Engineer: How does an antibody grip a surface where acidic side chains, which favor water, lie among greasy ones that avoid it? That is the problem at this site on a RidA family protein from Chloroflexota.

The target is: MYTDYFDEDLTRMLKVKAIKVYVRGTTSSNFAGELVGEDFMEQYRACFRHVETSLTAGRTNFSRVVNMVVFLTDMDNWGKFNEVFREFVPNPPCRAVIGTTGLAQRQLPIEIVDCFAYRVAD

The starting antibody Fv is: VH: QVQLVQSGAEVKKPGASVKVSCKASGYNFLLHSIHWVRQAPGQGLEWMGRITIALDRTKYAPRLQDRVTMTRDTSTSTVYMELSSLRSEDTAVYYCARLGTGGGLYKDYWGQGTTVTVSS VL: DVVMTQSPLSLPVTLGQPASISCKSSQSLQRKSGVSYLNWFQQRPGQSPRRLIYEASNRDSGVPDRFSGSGSGTDFTLKISRVEAEDVGVYYCMQDLYDLYTFGQGTRLEIK

Analyst: Burying an acid usually means replacing the hydrogen bonds it makes with water. All structures and outcomes here are computed predictions, judged at the binding interface, rather than measurements. Numbering runs sequentially along each chain, with no antibody scheme.

Engineer: What does heavy-chain S33->R do in CDR-H1?

Analyst: It is predicted to be harmless. Serine hydrogen-bonds to target D74 and, through its backbone, to D76. Arginine keeps the backbone bond and forms a salt bridge with target D74 and a hydrogen bond to N77. Elsewhere, light-chain Y37 meets target K80, but light-chain K32 and D99 lose contacts. Gains and losses may cancel, and the start remains the running best.

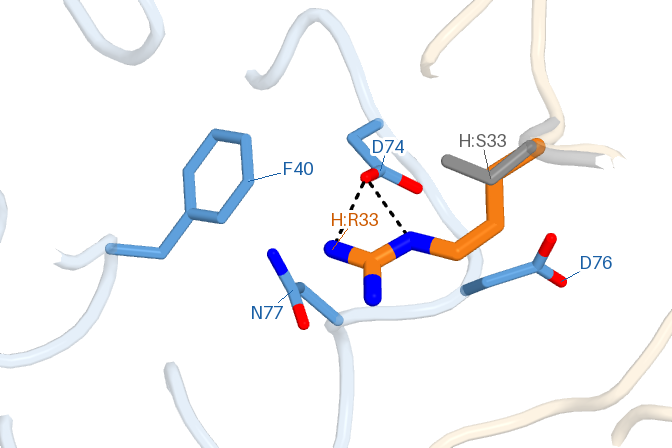
Heavy-chain S33->R, with the old side chain gray, the new one orange, and target F40, D74, D76 and N77 blue. The close-ups each come from a single predicted structure, whose polar contacts are dashed; a bond that most other predictions lack is treated as absent in the text.

Engineer: And light-chain V35->R, in CDR-L1?

Analyst: The predicted effect is strongly negative. Valine only grazes target E83, and the arginine variant cannot be placed reliably. A nearby acid might seem inviting, but the long side chain may lack room or be repelled by target R86.

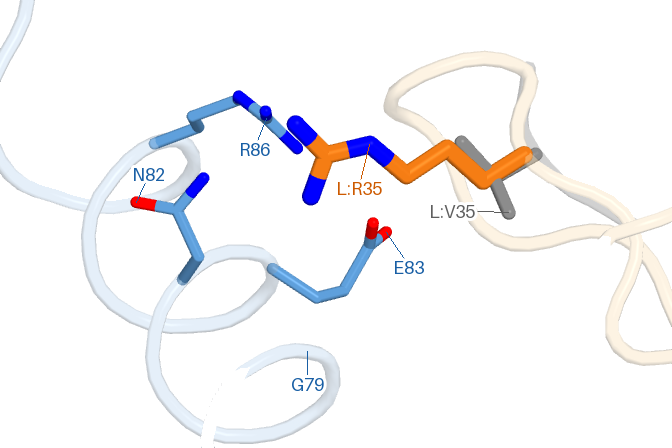
Light-chain V35->R, overlaid on the earlier pose, with target G79, N82, E83 and R86.

Engineer: What about heavy-chain L31->D?

Analyst: It is predicted to be very harmful. This CDR-H1 leucine rests against target G99 and T100 and shares a backbone hydrogen bond with M75. Aspartate yields no dependable pose, plausibly because it swaps nonpolar packing for a charge that is costly to bury.

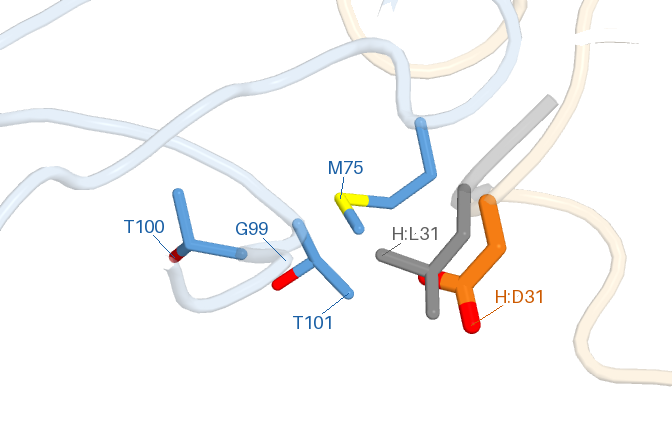
Heavy-chain L31->D, overlaid on the earlier pose, with target M75, G99, T100 and T101.

Engineer: How does light-chain S33->R fare?

Analyst: The predicted effect is neutral, so serine stays. It holds target E83 through both backbone and side-chain hydrogen bonds, whereas arginine merely brushes target R86 and E87. Light-chain K32 also loses its bond to target E83, while light-chain Y37 gains contact with target K80. Those bonds appear dispensable in this variant.

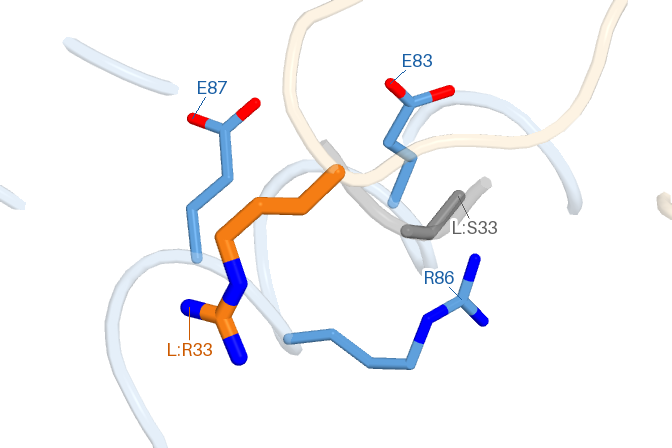
Light-chain S33->R beside target E83, R86 and E87.

Engineer: What happens with heavy-chain T101->R, in CDR-H3?

Analyst: This substitution is predicted to be very harmful. Threonine hydrogen-bonds to the backbone of target D76, and with arginine the complex is uncertain. A close approach to the target backbone probably suits a short side chain.

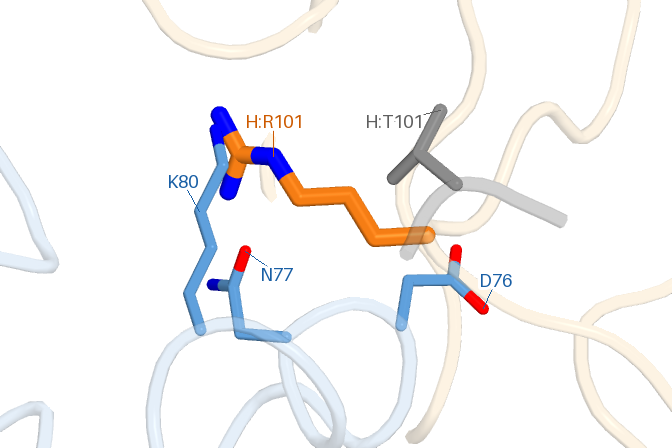
Heavy-chain T101->R, overlaid on the earlier pose, with target D76, N77 and K80.

Engineer: And heavy-chain L99->K, in the same loop?

Analyst: The predicted effect is negative. Leucine has no consistent target contact and the variant has no reliable pose, so contacts do not explain this. Leucine may help support the loop from within.

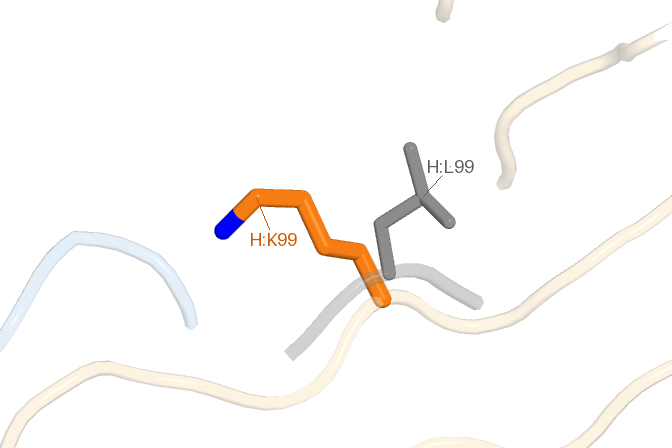
Heavy-chain L99->K, with no target residue close enough to draw.

Engineer: What does heavy-chain H32->K do?

Analyst: It is predicted to be harmful. This CDR-H1 histidine lies against target D76 and hydrogen-bonds to it. Lysine could in principle pair with that acid, yet no convincing arrangement emerges. The ring's shape and bonding geometry may matter more than charge.

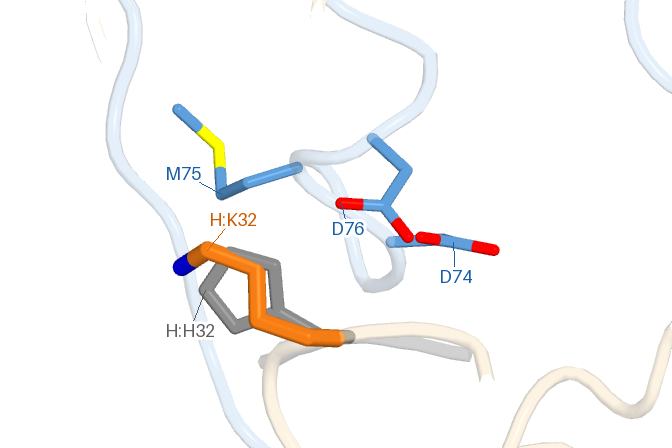
Heavy-chain H32->K near target D74, M75 and D76.

Engineer: How about light-chain K32->S?

Analyst: That one is predicted to be harmless, and the running best is unchanged. Lysine's backbone bond to target E83 gives way to a hydrogen bond from serine to target E87. The trade looks even, suggesting that this CDR-L1 position needs no positive charge.

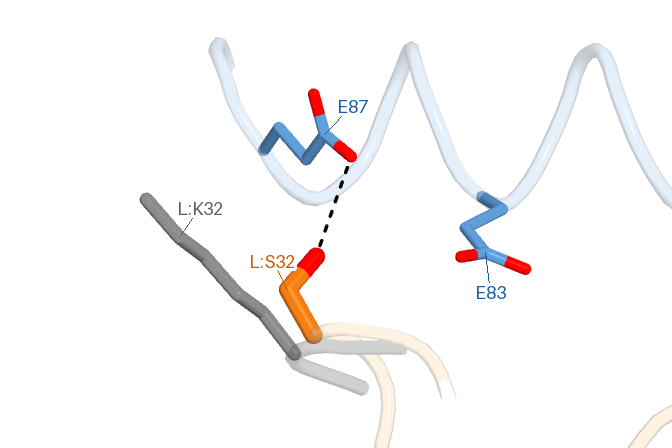
Light-chain K32->S with target E83 and E87.

Engineer: What comes of heavy-chain L55->Y, in CDR-H2?

Analyst: Its predicted effect is negative. Leucine nestles among target F40, T73, Q107 and P109, with a backbone hydrogen bond to Q107. The tyrosine variant has no trustworthy placement, perhaps because a broad, rigid ring fits this patch poorly.

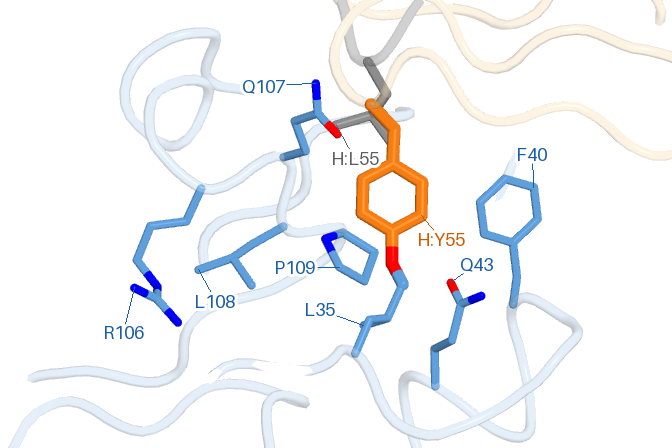
Heavy-chain L55->Y among target L35, F40, Q43, R106, Q107, L108 and P109.

Engineer: And heavy-chain S33->Y?

Analyst: It is predicted to be harmful. The pose is too uncertain to say what replaces serine's bonds to target D74 and D76. Since arginine is tolerated here, size alone is an unlikely cause. Arginine can bend and pair with an acid, while a stiff aromatic ring may crowd the site.

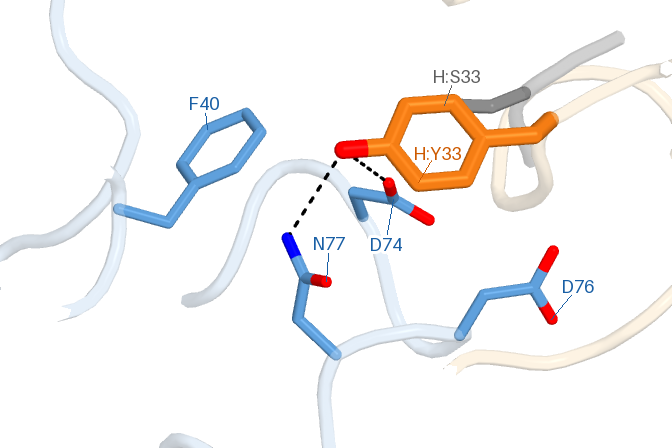
Heavy-chain S33->Y with target F40, D74, D76 and N77.

Engineer: What about heavy-chain G100->V?

Analyst: It is predicted to be helpful, and this variant becomes the running best. Glycine makes no lasting target contact, whereas valine sits against target D76. Neighboring heavy-chain T101 gains backbone-to-backbone hydrogen bonds with target D76 and G79, plus packing against K80. Besides adding surface, branched valine may restrict CDR-H3 to a shape that presents its backbone well.

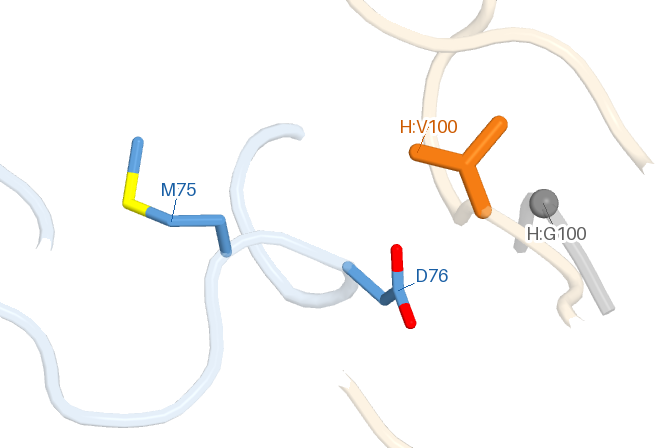
Heavy-chain G100->V beside target M75 and D76.

Engineer: With that valine carried forward, what does light-chain S33->D do?

Analyst: The predicted effect is strongly negative. Serine hydrogen-bonds to target E83, while the aspartate variant finds no credible pose. Arginine gives up those bonds at little cost, so repulsion between aspartate and target E83 is a likelier cause than the lost bonds alone.

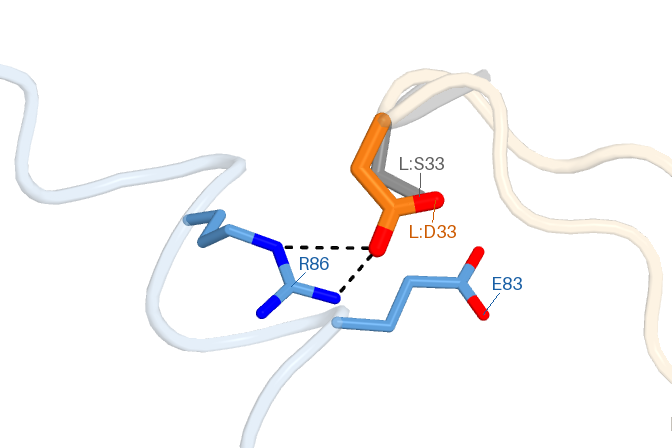
Light-chain S33->D near target E83 and R86.

Engineer: How does light-chain Y37->F fare?

Analyst: The predicted effect is positive, and it joins the valine in the running best. Before the substitution, this CDR-L1 tyrosine touches target E83 and hydrogen-bonds to it and to the backbone of G79. Phenylalanine gives up those bonds but lies against target M41, G79, K80 and E83, and light-chain L97 also reaches target M41. Removing the hydroxyl may let the ring settle more snugly.

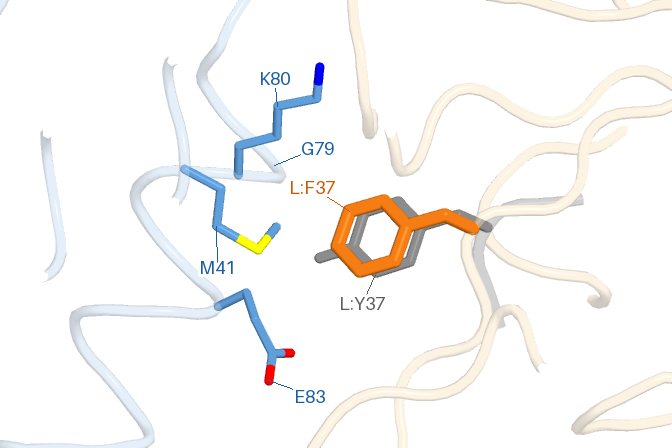
Light-chain Y37->F with target M41, G79, K80 and E83.

Engineer: And heavy-chain Y106->V?

Analyst: It is predicted to be very harmful. This CDR-H3 tyrosine leans on target M75, while valine keeps no regular target contact. Heavy-chain R50 also loses its packing against target F40, and light-chain D99 its bond to that residue's backbone. Valine is probably too short to reach the methionine, and the loss may shift the wider interface.

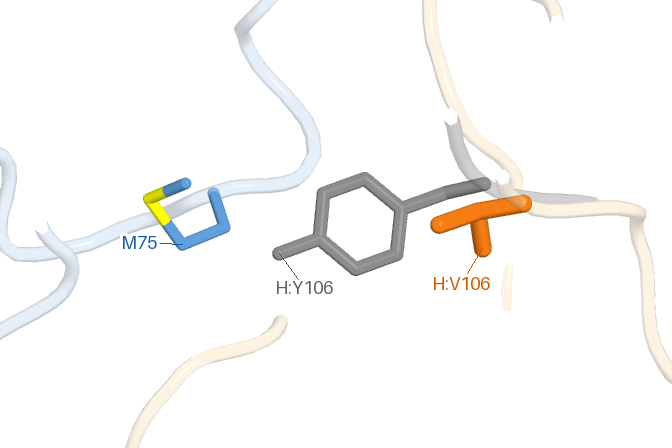
Heavy-chain Y106->V beside target M75.

Engineer: What does heavy-chain L105->P do?

Analyst: The predicted effect is negative, so leucine stays. It touches target W78 in the start, but on the running best neither it nor proline contacts the target consistently. Light-chain D99 loses its bond to the backbone of target F40. Proline's constrained backbone may act indirectly by reshaping CDR-H3.

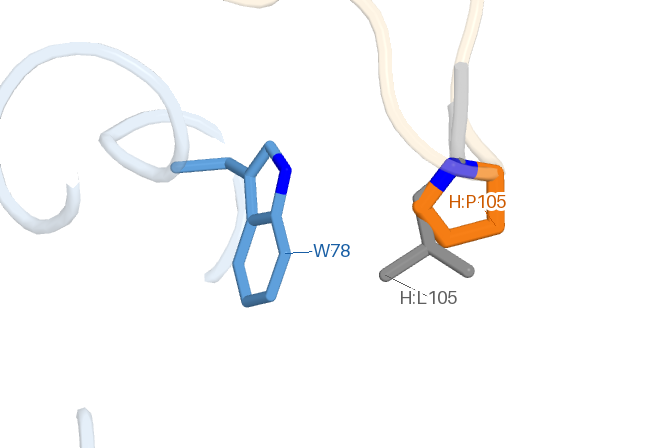
Heavy-chain L105->P with target W78.

Engineer: Which design is best overall?

Analyst: The one combining heavy-chain G100->V and light-chain Y37->F. It is predicted to be far better than the start, with moderate confidence in the modelled interface.

Its sequence is: VH: QVQLVQSGAEVKKPGASVKVSCKASGYNFLLHSIHWVRQAPGQGLEWMGRITIALDRTKYAPRLQDRVTMTRDTSTSTVYMELSSLRSEDTAVYYCARLVTGGGLYKDYWGQGTTVTVSS VL: DVVMTQSPLSLPVTLGQPASISCKSSQSLQRKSGVSFLNWFQQRPGQSPRRLIYEASNRDSGVPDRFSGSGSGTDFTLKISRVEAEDVGVYYCMQDLYDLYTFGQGTRLEIK

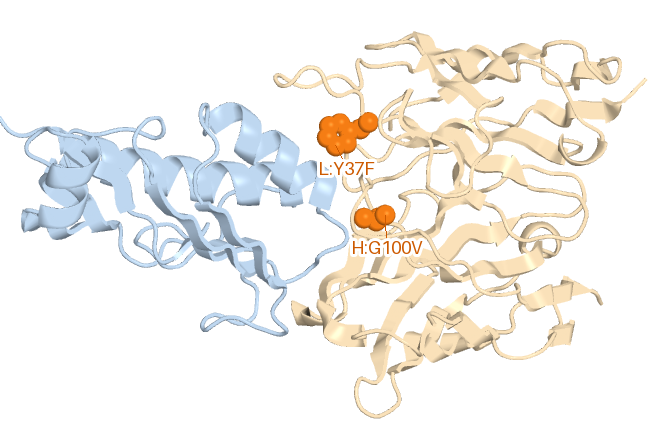
The whole final complex, with the target pale blue, the binder pale orange, and the side chains that differ from the start as orange spheres.

Engineer: What does this target want from a binder?

Analyst: The predictions favor closely fitted hydrogen bonds flanked by nonpolar packing. Heavy-chain H32, S33, R50, T52 and T101 supply polar partners around target D74 and D76, supported by a compact, branched valine at heavy-chain 100. Leucines at heavy-chain 31 and 55 suit the patches around target G99 and F40, respectively. Aromatic rings suit the methionines, with heavy-chain Y106 on target M75 and light-chain F37 on target M41. Heavy-chain L99 and L105 appear worth keeping despite little direct contact.

Light-chain 32 and 33 tolerate some polar substitutions, but the predictions disfavor an acid at light-chain 33 or heavy-chain 31, tyrosine at heavy-chain 33 or 55, and proline at heavy-chain 105. They also argue against adding positive charge simply because the site is acidic, since every added arginine or lysine is predicted to be harmless at best.